The target was a cupin domain-containing protein from Streptomyces niveus, and the sequence used may represent only one domain of it. The binding site brought together strands and loops, with hydrophobic side chains lying among histidines and other polar residues.

Target sequence: MTDTLITGTGRFRITSLRSLHDEFEGLRKGTEGIGHHPGIAVYPVLWSSPRDGSPATPKEAFVHFAAGSRYPVLDRHDHSGEILIVVDGELDDGVRIHRPGTLIYSPRGSSHRPGSRQGCLVYIFFPDL

The binder was a nanobody, a single antibody domain with three binding loops called CDR1, CDR2 and CDR3.

Starting sequence: QVQLQESGGGLVQAGGSLRLSCAASGSTEDILVEGWYRQAPGKQRELVAHSFSNGGTNYADSVKGRFTISRDNAKNTVYLQMNSLKPEDTAVYYCNAYAISGSNRLYRYWGQGTQVTVSS

A model of the two together, with the target as the first chain:
């Protein structure tokens, strides 16, 4: 149950770090994460609705990184830019360590290999999906 | 791409049993999770059971002890054994799969749905 601007006038996605953390805690009580890679689990919140018959993919999700985890290959943003918020812990993108409250916009066509030494929770959103 | 084909739905008396099957084809090696959802008229689609590639399973509370998910990897087929059926189990049952493409993107696939009707 997510307050997301889907369509309609006057509605916004308004959130905070606390609200995102509470949303994740509620979500994981009723849902197991999808083990995307070792130590990395995806918790979809909203699925895309492609009109061309393509299969749906997460438009919004939480991603939980266990301590010591990292994407094993480049994560490419081929179809949409990515808005990422660090919710808890620290995200290591190979260049910088990002703390809770950091928003990272990764433009379409970019790639990264995110990980976390002590573990972290991030929220991701793909506006063009 | 993954294609899912369901079978085994039908009409059954309360207390009876049915077994649903879902055959997967295409890029089946990319599948991480397979399972079943159901949707009763006027209700949201809800999870029934998942089978994870690591062997784990997860069940909705309303079906625990009555339904069993299993798989035959040689046939790329997932089964839902439904015992002690109740009228509230009446719904369209959908097979689903979550798979990763070569671009590291998670995709969700659905079957066409099969009707299960439990009469009193």
């Amino acid at each position: 149950m997510t307050d997301t601007l889907i369509t309609g006038t006057g509605r916004f996605r308004i959130t905070s770090l606390r609200s995102l953390h509470d949303e994740f805690e509620g979500l994981r009580k009723g849902t197991e994460g999808i083990g995307h890679h070792p130590g990395i689990a995806v918790y979809p919140v909203l699925w895309s609705s492609p009109r061309d018959g393509s299969p749906a993919t997460p438009k919004e999700a939480f991603v939980h990184f266990a301590a010591g985890s990292r994407y094993p290959v480049l994560d490419r943003h081929d179809h949409s830019g990515e808005i990422l918020i660090v919710v808890d812990g620290e995200l290591d993108d190979g260049v910088r360590i990002h703390r809770p409250g950091t928003l990272i916009y990764s433009p379409r066509g970019s790639s990264h290999r995110p990980g976390s030494r002590q573990g972290c929770l991030v929220y991701i959103f793909f506006p063009d999906l | 791409q993954v294609q899912l084909q369901e079978s085994g739905g039908g009409l059954v008396q309360a207390g009876g049993s049915l077994r649903l099957s879902c055959a997967a084809s295409g890029s089946t090696e990319d599948i991480l999770v397979e399972g079943w959802y159901r949707q009763a008229p006027g209700k949201q689609r809800e999870l029934v059971a998942h089978s994870f590639s690591n062997g784990g399973t997860n069940y909705a509370d309303s079906v625990k002890g009555r339904f069993t998910i299993s798989r035959d990897n040689a046939k790329n087929t997932v089964y839902l054994q439904m015992n002690s059926l109740k009228p509230e189990d009446t719904a369209v049952y959908y097979c689903n799969a979550y798979a990763i493409s070569g671009s590291n993107r998670l995709y969700r696939y659905w079957g066409q749905g099969t009707q299960v009707t439990v009469s009193s």

Residues are numbered sequentially along each chain, not by an antibody scheme. Every structure and every effect on binding described here was predicted by computer, not measured. Each candidate carried several replacements in the binder and was compared with the current lead, initially the starting design, which touched the target mainly through CDR3.

The first candidate combined Ser103Asp and Tyr107Ile in CDR3. Ser103 had grazed target Arg76 and Asp78, while Tyr107 lay against target Pro55 and Thr57. The result was a large predicted loss, with no reliable binding pose. Aromatic rings pack well against proline, so removing the tyrosine ring may have mattered.

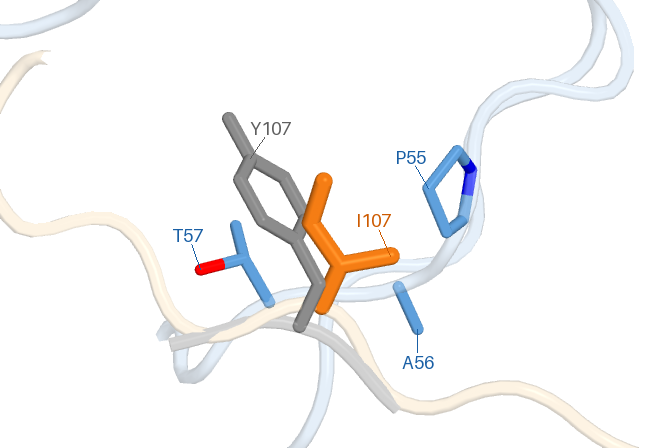
Tyr107Ile is overlaid on the earlier pose near target Pro55 and Thr57, with the old side chain gray, the new one orange and target residues blue. Each close-up shows one of several predicted models, with close polar atoms joined by dashes; a bond that most other predictions lack is treated as absent in the text.

Tyr107His and Tyr109Lys changed both CDR3 tyrosines that rested on target Pro55. Predicted binding fell sharply, and the binder could not be placed with confidence. A smaller, more polar ring and a flexible charged chain were probably poor substitutes for two broad aromatic faces.

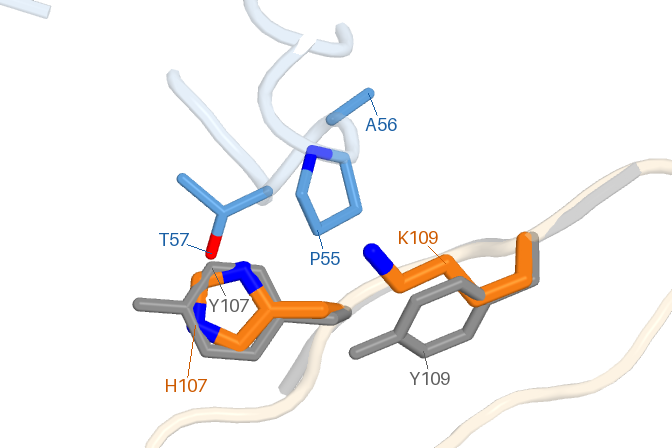
Tyr107His and Tyr109Lys are overlaid on the earlier pose beside target Pro55, Ala56 and Thr57.

Next came Tyr98Gln, Asn104Gly and Arg108Gln, all in CDR3. Tyr98 had packed against target Ile34 and Trp47, and Asn104 had hydrogen-bonded to target His37. Arg108 lay on target Trp47 and shared a backbone hydrogen bond with target Ala56. A large predicted loss followed, without a dependable pose. Changing both partners of the tryptophan at once may have been costly.

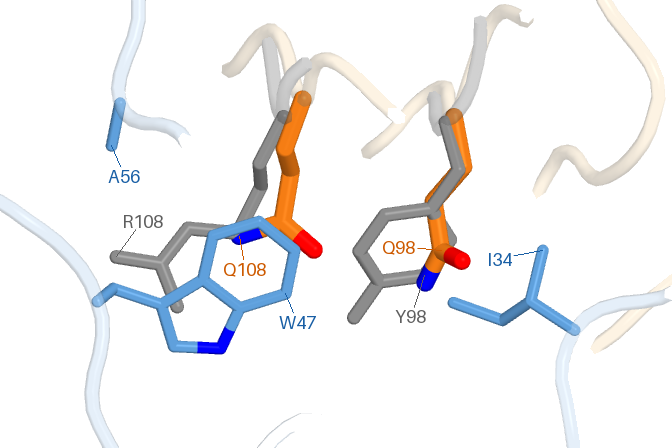
Arg108Gln and Tyr98Gln are overlaid on the earlier pose near target Ile34, Trp47 and Ala56.

Gly102Pro and Tyr109Trp altered a CDR3 glycine that brushed target Arg76 and a tyrosine on target Pro55. This candidate suffered a heavy predicted loss and had no trustworthy pose. Proline restricts the backbone and tryptophan needs extra room, so either could have disturbed the loop.

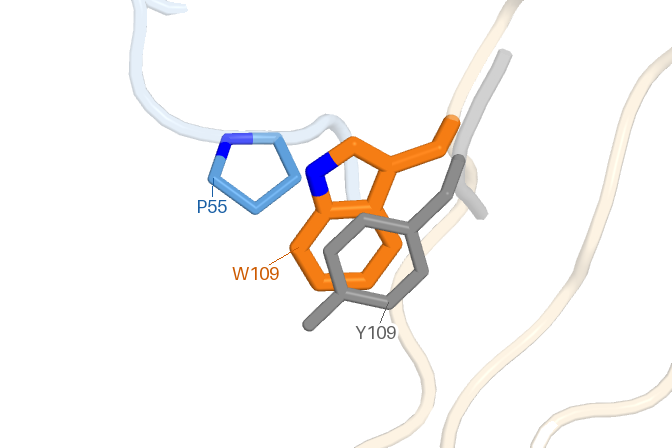
Tyr109Trp is shown beside target Pro55.

Phe52Tyr in CDR2 was paired with Arg105Trp in CDR3. Phe52 had packed against target Glu32, and Arg105 against target Thr57. The pair brought a predicted gain and was carried forward in the current lead. Tyr52 kept its packing and added a hydrogen bond to target Glu32, while Trp105 settled against target His77, His79, Phe126 and Leu129. Binder Ser103 also packed against target Arg76, and binder Asn104 reached target Tyr71 and Asp75. A broad indole ring plausibly suited that aromatic and hydrophobic patch, though the added hydroxyl at position 52 may have shared the credit.

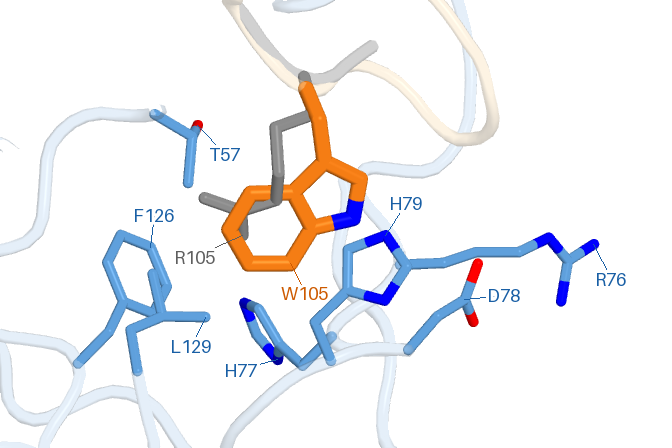
Arg105Trp is shown among target Thr57, His77, His79, Phe126 and Leu129.

Asp30Arg, Tyr98Gln and Ser103Asp were then tried together. Asp30, in CDR1, had no steady contact, Tyr98 touched target Ile34 and Trp47, and Ser103 now packed on target Arg76 and hydrogen-bonded to target Asp78. Predicted binding was essentially unchanged, so the current lead stayed. Arg30 only grazed target His36, Gln98 kept the Trp47 contact, and Asp103 bonded to target His79. Binder Leu32 and Val33 took up packing on target Ile34, while binder Tyr52 and Asn104 each lost a hydrogen bond. These shifts may have cancelled out.

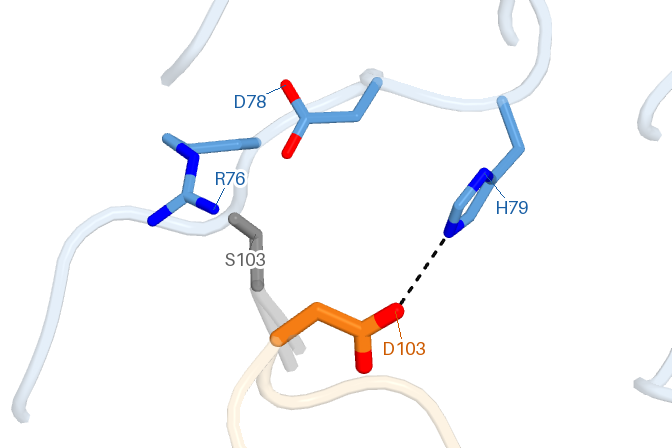
Ser103Asp is shown near target Arg76, Asp78 and His79.

Asn104Arg and Trp105Arg put two positive charges side by side. Asn104 had hydrogen-bonded to target His36, His37 and Asp75 and touched target Tyr71, while Trp105 occupied the patch around target Phe126. The predicted loss was large, and no convincing pose emerged. Arginine may have been too long for the asparagine's close polar contacts.

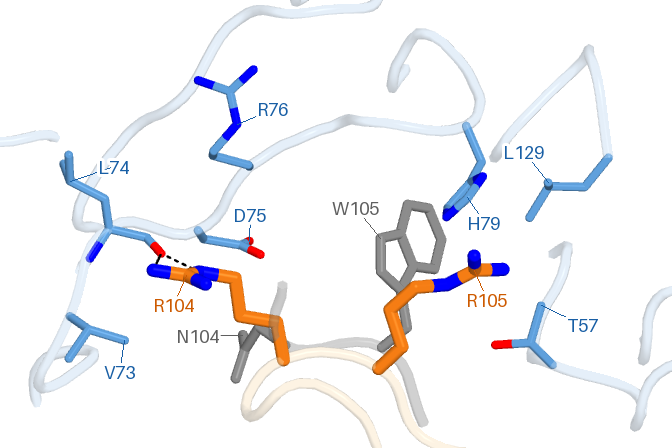
Asn104Arg and Trp105Arg are shown near target Thr57, Asp75, His79 and Leu129.

Another candidate joined Asn58Ile in CDR2 with Ile100Val and Ser103Asp in CDR3. Asn58 had lain against target Glu32, Ile100 against target His36, and Ser103 against target Arg76 and Asp78. A predicted gain made this the current lead, with all three replacements retained. Ile58 packed on target Thr31 as well as Glu32, Val100 stayed on His36, and Asp103 bonded to target His79. Binder Leu32 and Val33 again met target Ile34. Binder Tyr52 traded a hydrogen bond to target Glu32 for one to Thr31, and binder Asn104 let go of target Tyr71 and Asp75. Added hydrophobic packing may have helped, but no replacement was isolated.

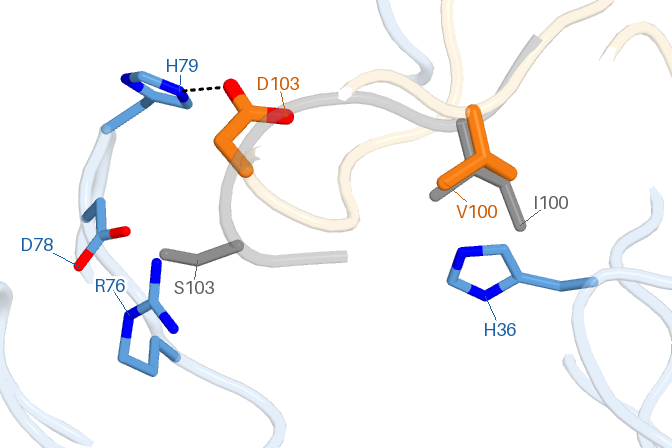
Ser103Asp and Ile100Val are shown with target His36, Arg76, Asp78 and His79.

Val100Thr and Tyr109Ile changed the residues resting on target His36 and Pro55, respectively. They produced a large predicted loss and left the pose uncertain. Threonine resembles valine in shape but is more polar, and isoleucine lacks a flat ring, so both packing contacts may have suffered.

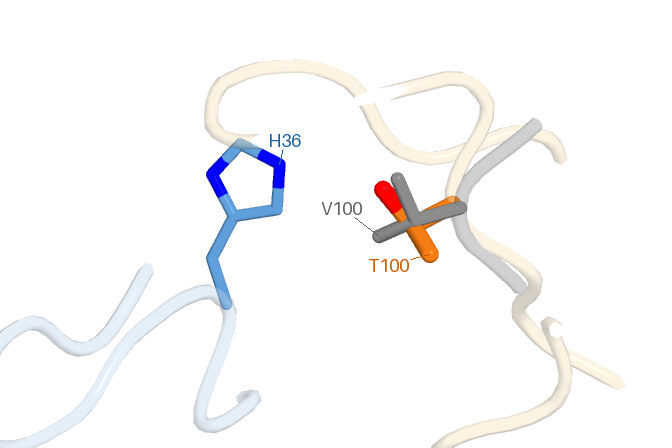
Val100Thr is overlaid on the earlier pose beside target His36.

Tyr52Trp and Ile58Asp both lay in CDR2. Tyr52 had hydrogen-bonded to target Thr31 and the Glu32 backbone, and Ile58 had packed against those same residues. Predicted binding dropped steeply. Trp52 touched target Glu32 and Gly33 without the hydrogen bonds, and Asp58 placed a negative charge close to Glu32. Repulsion and lost bonding were both likely contributors.

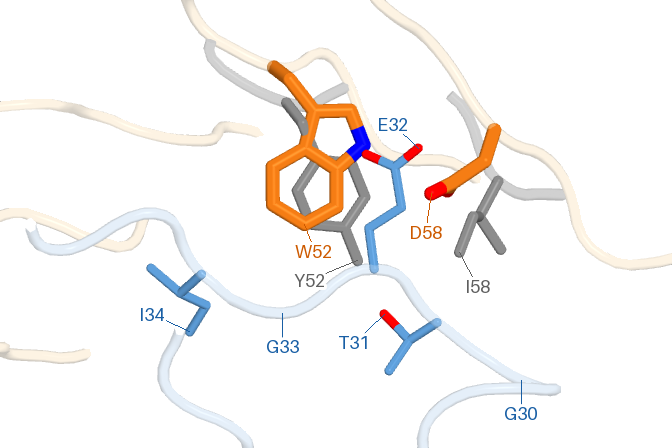
Tyr52Trp and Ile58Asp are shown beside target Thr31, Glu32 and Gly33.

Tyr52Arg and Asn104Arg replaced the tyrosine bonded to target Thr31 and Glu32 and the asparagine bonded to target His36 and His37. The outcome was a large predicted loss. Arg52 merely packed against Glu32, and Arg104 against target Val73. Binder Leu32 and Val33 left target Ile34, and binder Ile58 left target Thr31. Placing a positive charge near a glutamate apparently could not make up for the missing hydrogen bonds and packing.

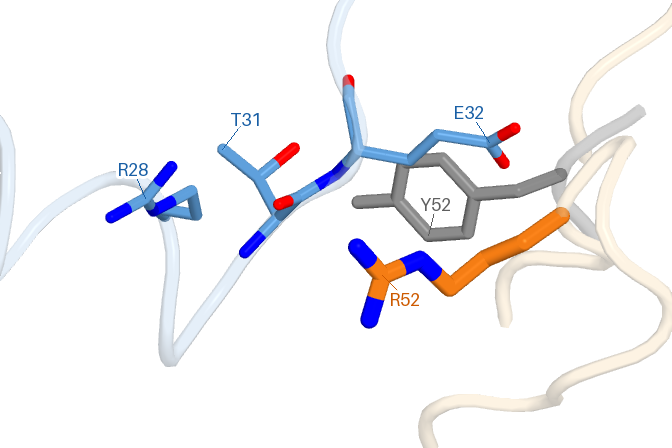
Tyr52Arg is shown near target Arg28, Thr31 and Glu32, with the old binder overlaid on the new pose.

Asn104Gly was then combined with Trp105Arg. Asn104 held target His36 and His37, while Trp105 packed on target Thr57, His77, His79 and Phe126 and bonded to the Arg76 backbone. There was no appreciable predicted change, and the current lead was kept. Gly104 made no steady contact, but Arg105 hydrogen-bonded to target Thr57 and the Pro58 backbone. These bonds may have compensated, although binder Tyr52, Leu106 and Tyr107 also lost contacts. Neither the asparagine nor the tryptophan therefore seemed indispensable.

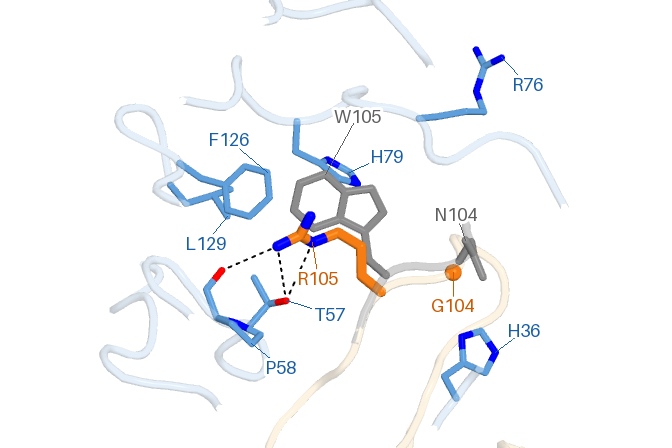
Trp105Arg and Asn104Gly are shown with target His36, Thr57, Pro58 and Phe126.

Tyr52Ile came with Leu106Gln. Tyr52 was bonded to target Thr31 and Glu32, while Leu106, in CDR3, nestled against target Ile34, Val42 and Pro58 and made a backbone hydrogen bond to target Thr57. This gave a severe predicted loss with no credible pose. Isoleucine has no hydroxyl to offer, and a polar glutamine probably suited the leucine's hydrophobic surroundings poorly.

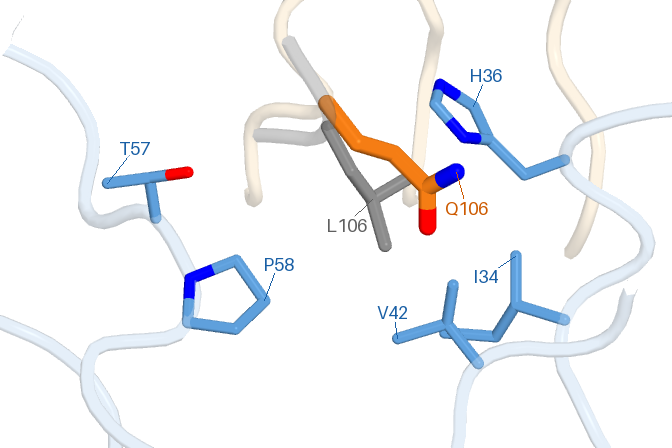
Leu106Gln is overlaid on the earlier pose among target Ile34, Val42, Thr57 and Pro58.

Gly56Phe and Leu106Pro changed a CDR2 glycine that skimmed target Glu32 and the same well-packed leucine. A large loss was predicted, and the binder found no settled position. Proline has a shorter reach and no backbone NH, which may have spoiled the contacts around target Thr57, while phenylalanine could have crowded CDR2.

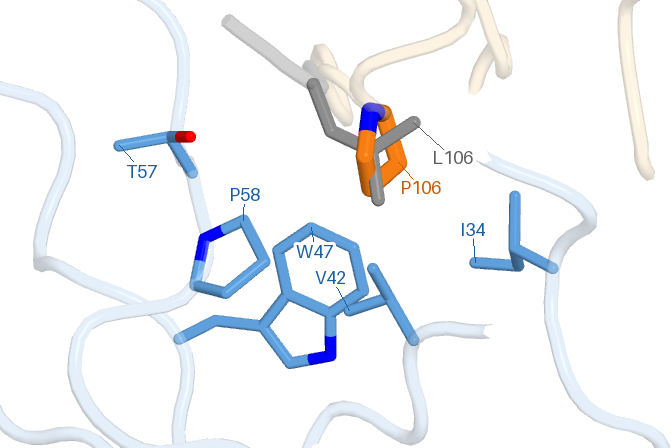
Leu106Pro is shown with target Ile34, Val42, Trp47, Thr57 and Pro58.

Val100Ile, Leu106Ile and Tyr109Gln altered the contacts with target His36, the Ile34 patch and Pro55, respectively. The candidate showed a plain predicted loss. Ile106 retained hydrophobic packing but lacked the backbone bond to target Thr57, and Ile100 and Gln109 only grazed their partners. Binder Trp105 gained target Leu129 but lost His77 and the Arg76 bond, and binder Tyr107 left target Thr57. CDR3 seemed to depend on exact shape as well as hydrophobicity.

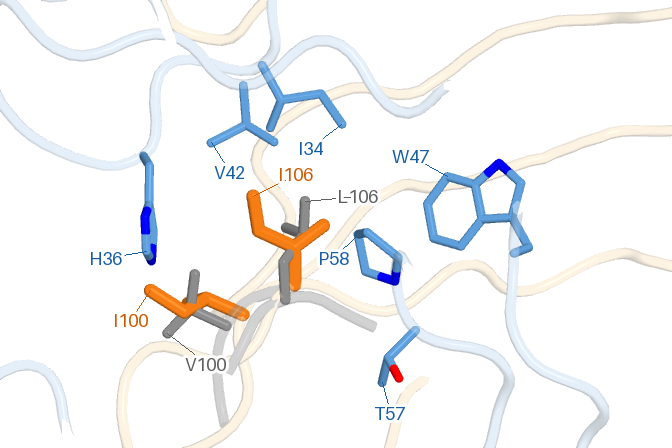
Leu106Ile and Val100Ile are shown among target Ile34, His36, Val42 and Pro58.

Asn54Ser in CDR2 accompanied Tyr98Glu. Asn54 had scarcely reached target Glu32, while Tyr98 packed against target Ile34 and Trp47. The result was a predicted gain, and both replacements entered the current lead. Ser54 hydrogen-bonded to Glu32, Glu98 still touched Trp47, and binder Leu106 shifted from target Val42 to Trp47. Binder Tyr52 lost its bond to target Thr31, and binder Ile58 left Glu32. The serine hydroxyl plausibly made a good partner for the acidic residue, but the contacts did not explain any benefit from Glu98.

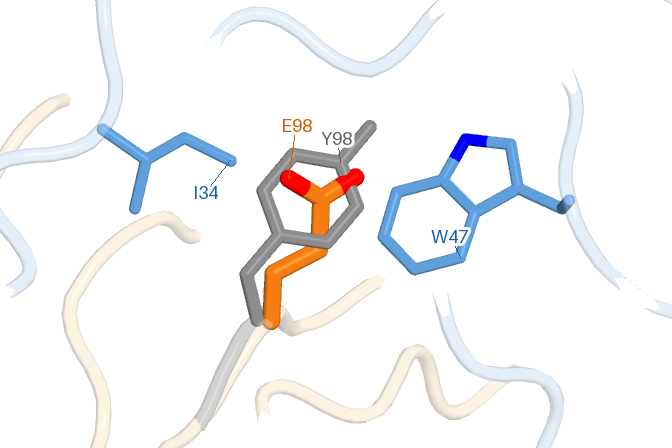
Tyr98Glu is shown beside target Ile34 and Trp47.

Trp105Tyr and Tyr109Phe exchanged one aromatic residue for another at the target's Phe126 patch and at its Pro55. The predicted loss was large. The pose shifted, neither new residue kept a steady contact, and binder Asp103 and Tyr107 lost their hydrogen bonds to target His79. An aromatic ring alone was apparently not enough at one or both positions.

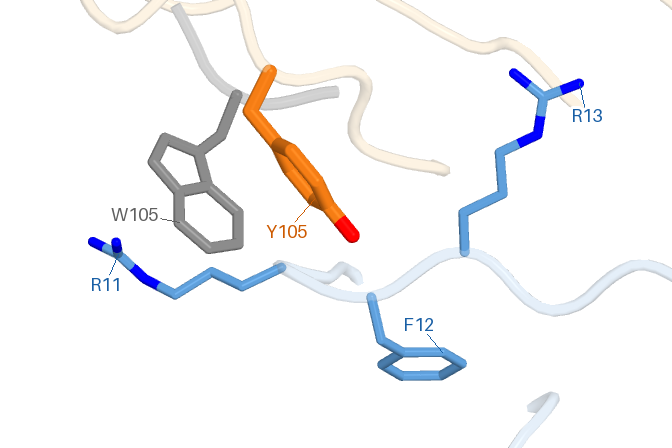
Trp105Tyr is shown with target Arg11, Phe12 and Arg13, with the old binder overlaid on the new pose.

Glu29Phe and Asp30Glu changed CDR1 residues with no steady target contact, while Asn104Gly replaced the partner of target His36 and His37. This candidate incurred a large predicted loss and yielded no reliable pose. Because Gly104 had been tolerated alongside Arg105, its effect may have depended on its neighbor, or the CDR1 replacements may have acted indirectly.

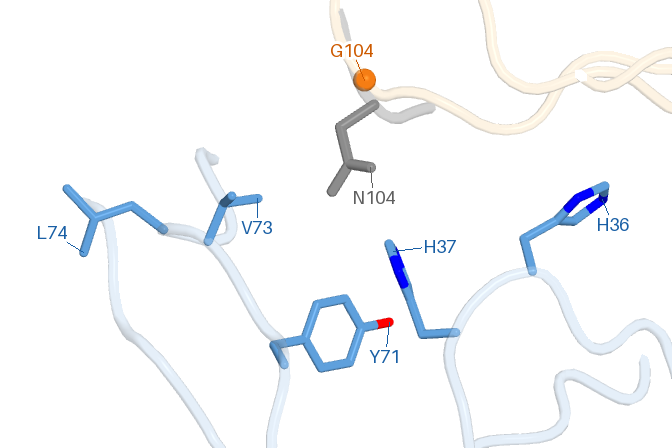
Asn104Gly is shown near target His36, His37 and Tyr71.

The best design overall carried Phe52Tyr, Asn54Ser, Asn58Ile, Tyr98Glu, Ile100Val, Ser103Asp and Arg105Trp. It showed a large predicted gain over the start and had a confidently modelled interface.

Final sequence: QVQLQESGGGLVQAGGSLRLSCAASGSTEDILVEGWYRQAPGKQRELVAHSYSSGGTIYADSVKGRFTISRDNAKNTVYLQMNSLKPEDTAVYYCNAEAVSGDNWLYRYWGQGTQVTVSS

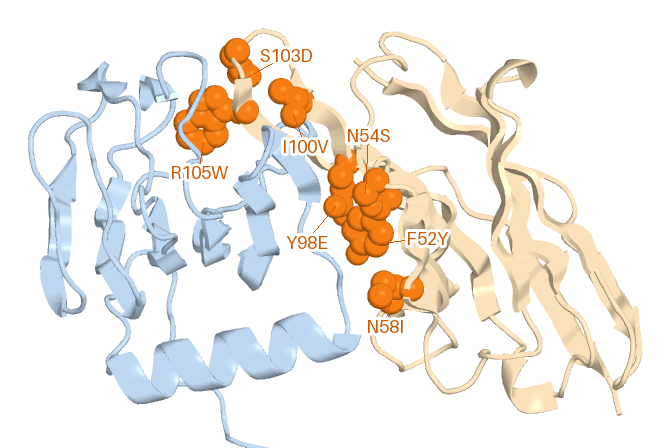
The final complex is shown with the target pale blue, the binder pale orange and side chains that differ from the start as orange spheres.

Since replacements always came in groups, the predictions favored combinations more firmly than individual residues. Binder CDR3 carried most of the interface. The preferred arrangement had leucine at 106 against target Ile34, Trp47 and Pro58, tyrosines at 107 and 109 on target Pro55, and Arg108 against target Trp47. Every candidate that changed one of these four was a predicted loss. A small hydrophobic residue at binder position 100 suited target His36, Asp103 and Asn104 supplied hydrogen bonds to target histidines, and position 98 did not need a ring. Tryptophan at 105 covered the target's His77, His79 and Phe126, although arginine was a workable alternative beside Gly104.

In binder CDR2, the predictions favored hydroxyl-bearing Tyr52 and Ser54 facing target Glu32, with hydrophobic Ile58 on target Thr31. They argued against a negative charge near that glutamate, arginine at binder position 104, proline at 102 or 106, and a polar side chain in place of Leu106.